The surface covered by the nanobody in this design run was made up of β-strand, helix and adjoining loops, and carried glutamates interspersed with hydrophobic side chains. It belonged to a 3'-5' exoribonuclease from Bacteria candidate phyla, or possibly to one domain of that enzyme. All structures and effects on binding described here were predicted, and none was measured.

The target sequence was: MTFKPFTDNIIFYDTEFSSLDPYKGEIISIGAVKMNGEEFYCELEFDGEYSDWVKENLLYTLTAPKVSRAEAQELLLEFVGPNKPYMLAYVNQFDTIYTHKLFGGREVDRSPFYWLPLDFASVLVGLGYNPEVFKADDYTKLAKELGVPIKTGHTHNALDDAKFLREIYLALITKR

The starting nanobody was: EVQLVESGGGLVQAGGSLRLSCVASGIIFGKSSMAWYRQPPGNERDWVATINYVQISYADSVKGRFTVSRDNAKNTLYLQMNSLEPEDTATYYCWDYRNRIWGQGTLVTVSS

Predicted starting complex, target first:
Amino acid sequence: MTFKPFTDNIIFYDTEFSSLDPYKGEIISIGAVKMNGEEFYCELEFDGEYSDWVKENLLYTLTAPKVSRAEAQELLLEFVGPNKPYMLAYVNQFDTIYTHKLFGGREVDRSPFYWLPLDFASVLVGLGYNPEVFKADDYTKLAKELGVPIKTGHTHNALDDAKFLREIYLALITKR
Amino acid sequence: EVQLVESGGGLVQAGGSLRLSCVASGIIFGKSSMAWYRQPPGNERDWVATINYVQISYADSVKGRFTVSRDNAKNTLYLQMNSLEPEDTATYYCWDYRNRIWGQGTLVTVSS
């Protein structure tokens, strides 16, 4: 099933964070991809505690040099630019809140993204798909149906996930 | 005032190599994020590669064939292009993220 998007001003976005606790969790990596395929990736310094799941499943994947949190802000602002794109992310609530925290947490306009987030899980619901397909092996069926390559045996790299999200999205839209 | 000037374009046979340069003035080059884009004849500008002080990333179509580098002492960004294909024919531009400016472009033509 396909749909006609209301805008092309979209950045496909995924983060990894230290825990699901919204008060203690912090971004530890950011992956972003523009509609034209331009890529961004960084890993962030973090001195707090990681959840057990993060220790066991994510940390070994974080092999790039880390930047400070202020440096991450500067780099992301440069990448996104001034046009306030929509952040499109899977289960966007986490990506939005932790990105907002990265930029100070008080003012929506400090974030480079438009304040209205696009949640890809909800897009799938609207198209009649089960959004759990991206959290289980069943999204391989959706990707195969759409002709989107699937990475197997890979790690939880935020850029890889953002690129995959873009490929699925592009397969679901009708061109203008 | 910030300026970017590309050079090194030209005509080359398929399978050949070229090295493009982008000389920057008026910017603090060592911390700037910079990119290469290209515009094939009659098409939109396509992203080619980005470099910042943390990482370098490449479009899938050029990965393994193109290499970005920078020389901070010369305020120069480079694009080494190897194994060129006719599809690589385009005007190549450099882009400075911080000041949001383009260079004038340098034409690369790859003949079969």

Residues were numbered sequentially along each chain, without an antibody numbering scheme. In each round a script made one edit to the best design so far, called the parent, and the variant was compared with it.

The first round tested R100E in CDR3, where the binder's Arg100 lay against Pro82 in a target loop. The variant was predicted to bind far more weakly, and no reliable pose was found. Reversing the charge may have been costly beside an acidic surface, although the proline contact alone did not explain the loss.

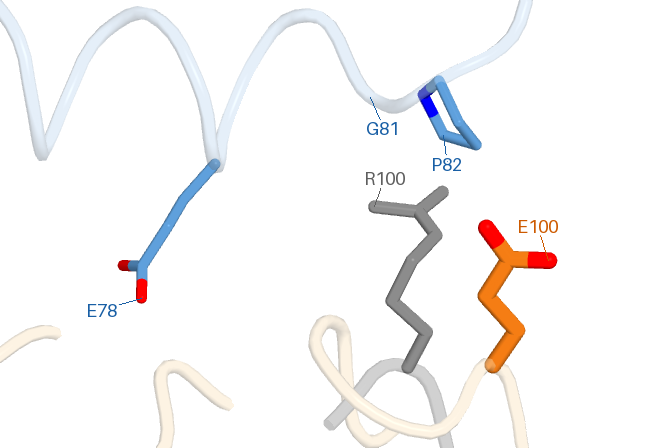
R100E near the target's Glu78, Gly81 and Pro82, with the old side chain in gray, the new one in orange and target residues in blue. The close-ups each come from a single predicted structure, whose polar contacts are dashed; only those that persist from model to model count as bonds in the text.

Y53L, in CDR2, replaced a tyrosine that hydrogen-bonded to the target's Glu71 and packed against both Glu71 and Leu75 on the helix. Computed binding fell sharply, leaving the placement of the nanobody uncertain. Leucine is hydrophobic but offers nothing to a carboxylate, which suggested that this position needed a polar partner for Glu71.

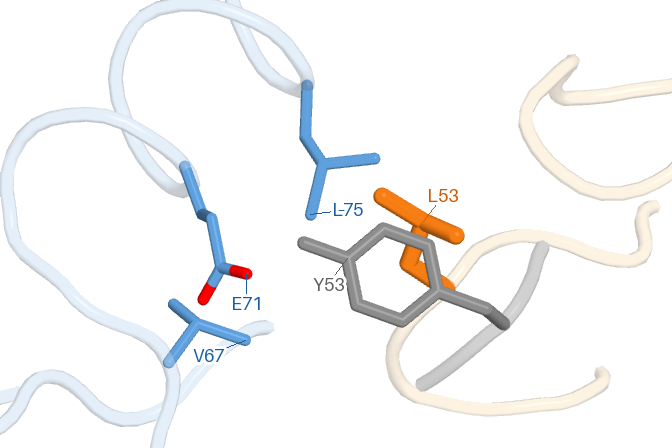
Y53L laid onto the parent's pose, with the target's Val67, Glu71 and Leu75.

The third round made S57N at a CDR2 serine that only grazed the target's Glu39. Predicted binding was much weaker, and the complex could not be modelled with confidence. So light an original contact gave no clear explanation.

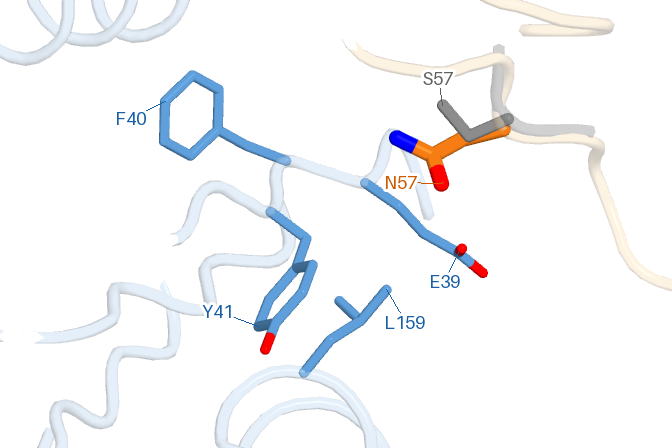
S57N beside the target's Glu39, Phe40, Tyr41 and Leu159.

R100L returned to the arginine resting on the target's Pro82. Computed binding again went far down, with no dependable pose. Since a neutral, hydrophobic replacement failed as the acidic one had, repulsion could not be the whole story; the arginine's reach or its positive, hydrogen-bonding tip probably mattered.

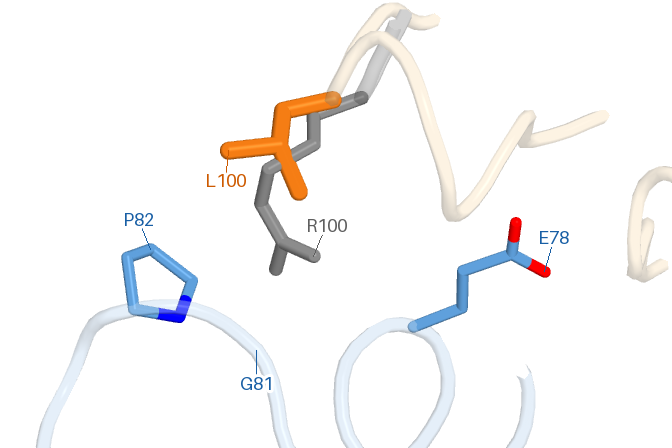
R100L with the target's Glu78, Gly81 and Pro82.

Y97R altered a CDR3 tyrosine that hydrogen-bonded to the target's Glu38 and packed against Glu38, Glu78 and Phe79, spanning strand and helix. The variant was expected to bind much more weakly and had no well-defined position on the target. Despite the nearby glutamates, a charged side chain may have been a poor fit against Phe79.

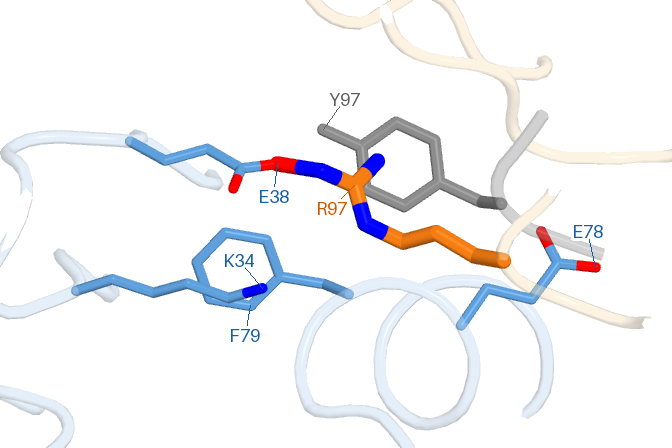
Y97R among the target's Lys34, Glu38, Glu78 and Phe79.

In the sixth round, Y97W exchanged the same tyrosine for a larger aromatic residue. Computed binding dropped steeply, and no convincing complex emerged. Aromatic character was apparently insufficient, perhaps because the indole was too bulky for the space between strand and helix.

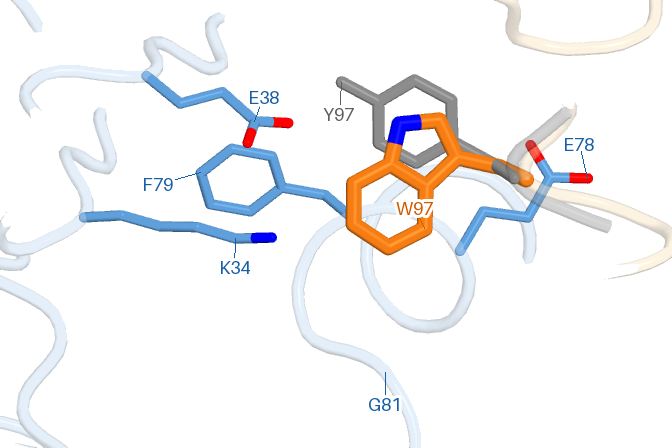
Y97W laid onto the parent's pose, with the target's Lys34, Glu38, Glu78, Phe79 and Gly81.

Y97G removed that side chain altogether, and with it the groups that met the target's Glu38, Glu78 and Phe79. This variant was predicted to bind more weakly, though by less than the arginine and tryptophan variants, and its pose was also uncertain. An empty space may have been less disruptive than an ill-fitting occupant.

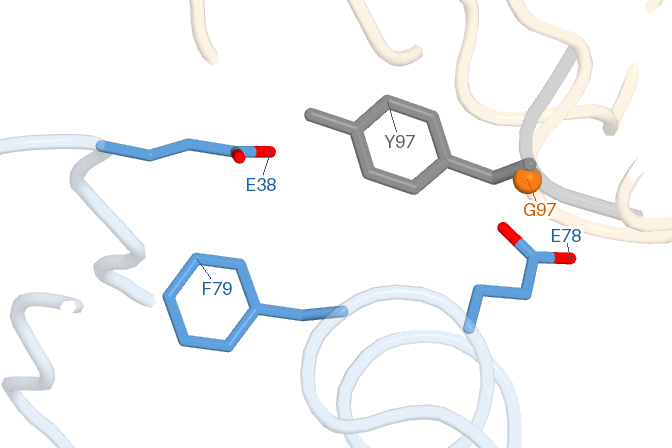
Y97G with the target's Glu38, Glu78 and Phe79.

Q55N shortened a CDR2 glutamine that packed on Tyr41, in a target strand, and hydrogen-bonded to its backbone. Computed binding went up, and the variant became the parent. Asn55 kept the backbone hydrogen bond but gave up the packing. The shorter amide might have made that bond with less loss of flexibility, although the contacts themselves showed no gain.

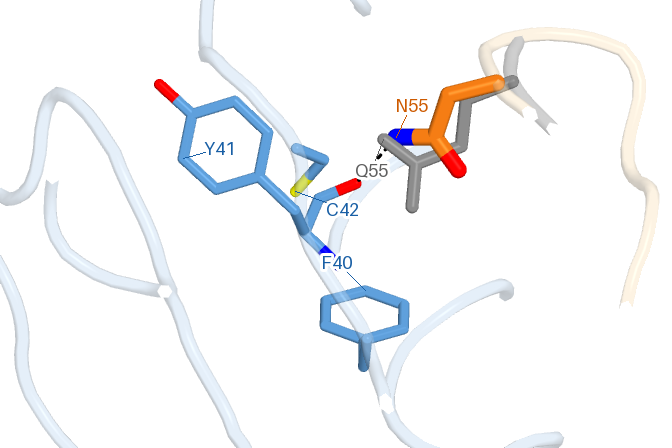
Q55N beside the target's Phe40, Tyr41 and Cys42.

The ninth round introduced N52S in CDR2, where the asparagine sat against the target's Leu75. The result was predicted to bind far more weakly than the new parent and could not be placed reliably. Serine may have been too short to reach the leucine or to support the shape of the loop.

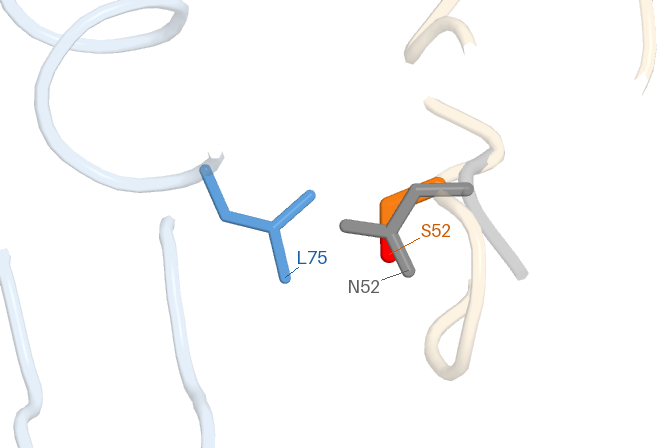
N52S laid onto the parent's pose, with the target's Leu75.

K31E changed a CDR1 lysine that formed a salt bridge with the target's Glu71. A large fall in computed binding followed, without a trustworthy pose. The likely reason was that an attractive pair had become two neighbouring negative charges.

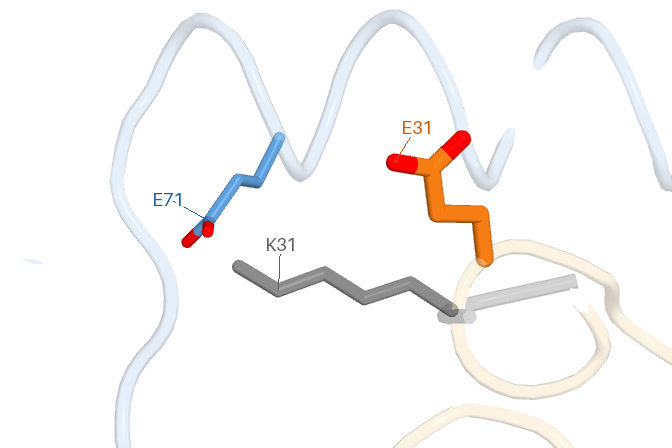
K31E laid onto the parent's pose, with the target's Glu71.

Y97M revisited the tyrosine that bonded to the target's Glu38 and also packed on Glu78 and Phe79. Predicted binding was essentially unchanged, and the parent was retained. Met97 only brushed Glu38 and Glu78, and elsewhere the salt bridge from the binder's Asp60 to the target's Lys163 disappeared. The tyrosine's hydrogen bond thus seemed dispensable. Taken together, the variants at this position suggested a preference for an uncharged side chain of moderate bulk, though methionine's sparse contacts did not explain why it sufficed.

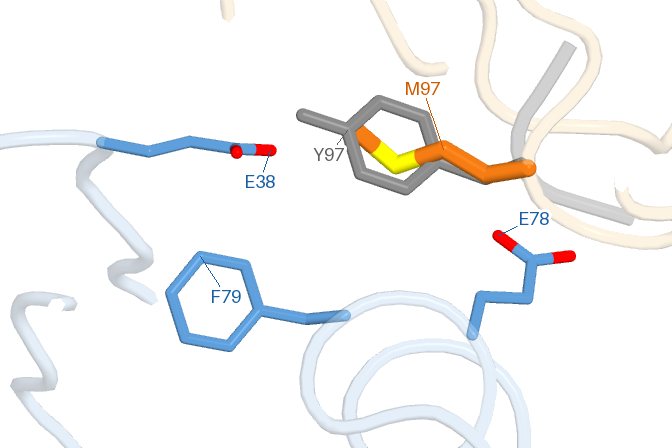
Y97M with the target's Glu38, Glu78 and Phe79.

The twelfth round tested Y53R. In the current parent, Tyr53 packed against the target's Glu71 and Leu75. The variant was predicted to bind more tightly and was carried forward. Arg53 no longer touched Leu75, but it still packed on Glu71 and formed salt bridges with Glu71 and Glu74. Set beside the leucine result, this implied that pairing with the helix's carboxylates was worth more here than hydrophobic contact.

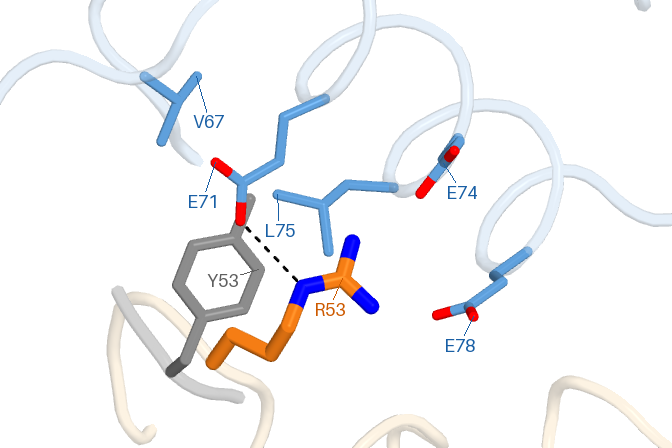
Y53R with the target's Val67, Glu71, Glu74, Leu75 and Glu78.

R98S replaced a CDR3 arginine that, in this parent, was salt-bridged to the target's Glu78. Computed binding went down. Ser98 made only glancing contact with Glu78, probably because it had neither the length nor the charge to engage it.

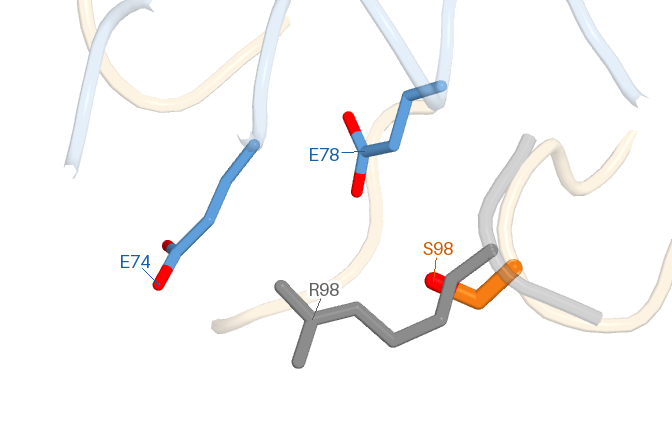
R98S near the target's Glu74 and Glu78.

N55G took away the asparagine side chain at the position that hydrogen-bonded to the backbone of the target's Tyr41. The modelled binding was far weaker, and the pose became unreliable. Loss of the bond may have contributed, as may the extra freedom that glycine gives a loop.

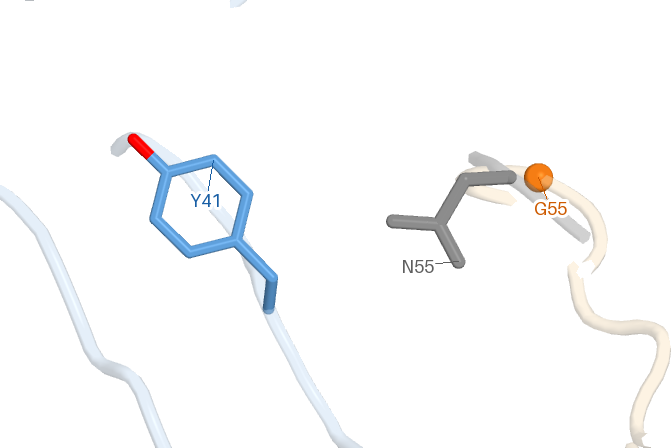
N55G beside the target's Tyr41.

In the fifteenth round, S33Q lengthened a CDR1 serine that hydrogen-bonded to the target's Glu78. The variant was predicted to bind much more tightly and became the parent. Gln33 kept the bond to Glu78, packed on Leu75 and added a hydrogen bond to the Leu75 backbone. Elsewhere, the binder's Val54 gained packing on the target's Pro65, and its Arg98 on Glu78, while Arg53 lost its salt bridge to Glu74 and Asn55 its bond to Tyr41. The longer amide probably anchored CDR1 more firmly on the helix, and the accompanying adjustments appeared to outweigh or absorb those losses.

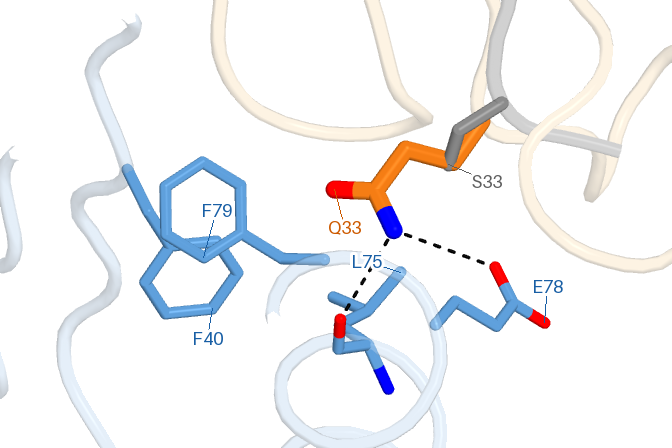
S33Q among the target's Phe40, Leu75, Glu78 and Phe79.

Q33I then put a branched hydrocarbon in place of the glutamine that packed on the target's Leu75 and bonded to its backbone and to Glu78. Computed binding went down steeply, and no secure pose remained. Isoleucine cannot make the side-chain hydrogen bonds available to serine or glutamine, so a polar group was probably needed despite the hydrophobic neighbour.

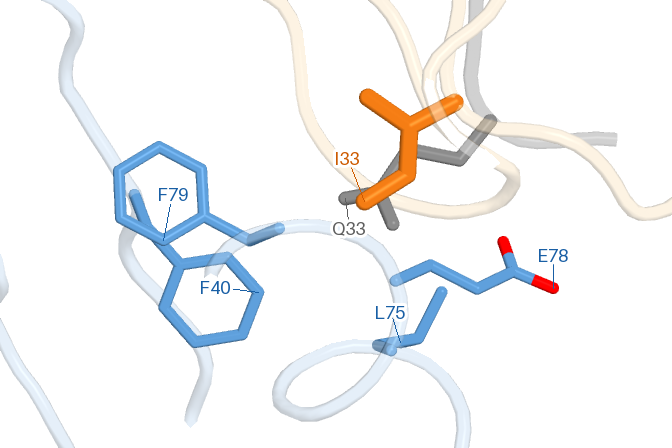
Q33I among the target's Phe40, Leu75, Glu78 and Phe79.

R98K edited an arginine that now formed salt bridges with the target's Glu74 and Glu78 and packed on Glu78. Computed binding stayed about level, so the parent stood. Lys98 kept the packing without the salt bridges. Given the loss with serine, a long, positive side chain seemed to matter more than the exact ion pairs.

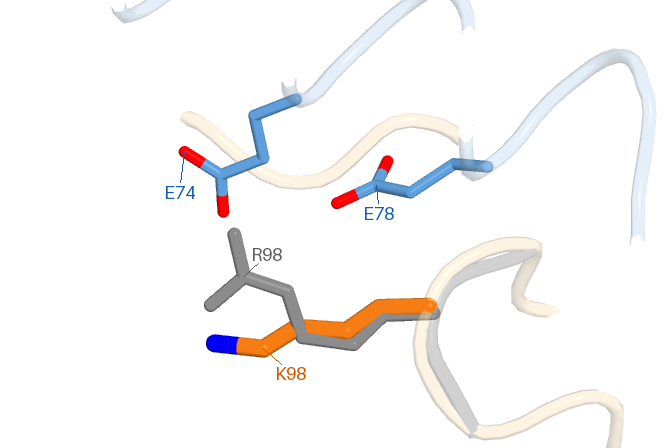
R98K near the target's Glu74 and Glu78.

Q33R placed arginine where glutamine had hydrogen-bonded to the target's Glu78 and the Leu75 backbone while packing on Leu75. The variant was predicted to bind far more weakly, and its position on the target was unresolved. Although arginine can pair with glutamate, it was perhaps too large for a site that accommodated serine and glutamine.

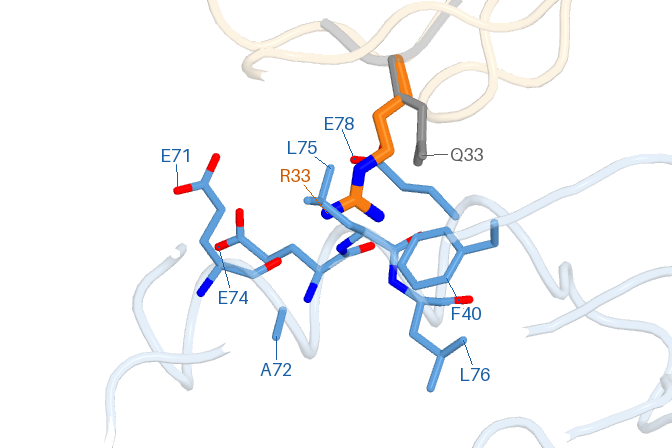
Q33R laid onto the parent's pose, with the target's Phe40, Glu71, Ala72, Glu74, Leu75, Leu76 and Glu78.

The best design overall carried Q55N, Y53R and S33Q. It had a confidently modelled interface and was predicted to bind far more tightly than the starting nanobody.

Its sequence was: EVQLVESGGGLVQAGGSLRLSCVASGIIFGKSQMAWYRQPPGNERDWVATINRVNISYADSVKGRFTVSRDNAKNTLYLQMNSLEPEDTATYYCWDYRNRIWGQGTLVTVSS

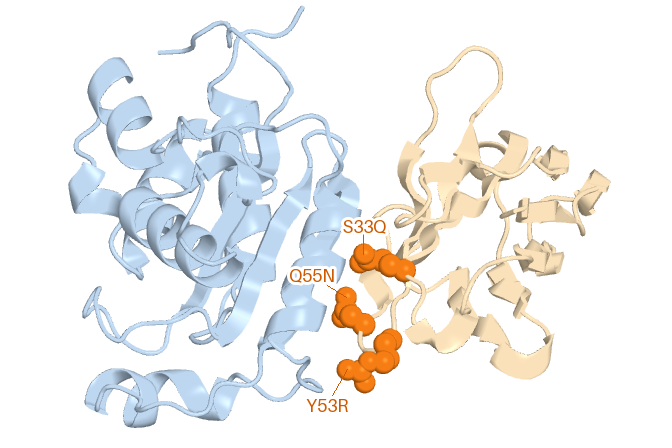
The whole final complex, with the target in pale blue, the binder in pale orange and the side chains that differ from the start as orange spheres.

The predictions favored a binder that met the target's acidic helix with long polar or positive side chains at particular positions. Gln33 reached Leu75 and Glu78, Arg53 paired with Glu71, and Arg98, for which lysine served about equally, faced Glu74 and Glu78. Around these, the binder's Asn52 packed on Leu75, Val54 on Pro65 and Val67, and Arg100 on Pro82, with a hydrogen bond to the Glu78 backbone. Position 97, between Glu38 and Phe79, suited tyrosine or methionine. Asparagine was preferred at position 55, even though its bond to Tyr41 did not persist. The framework residues Tyr37 and Trp47 covered the target strand around Glu38, and Asp60 paired with Lys163, but these were never edited.

The predictions disfavored acidic residues at binder positions 31 and 100, aliphatic replacements at 33, 53 and 100, and smaller side chains at 52 and 98, as well as glycine at 55 or 97, tryptophan at 97 and asparagine at 57. Positive charge was no general remedy for this acidic surface, since arginine raised computed binding at position 53 but lowered it sharply at 33 and 97, where a neutral side chain of suitable size was favored.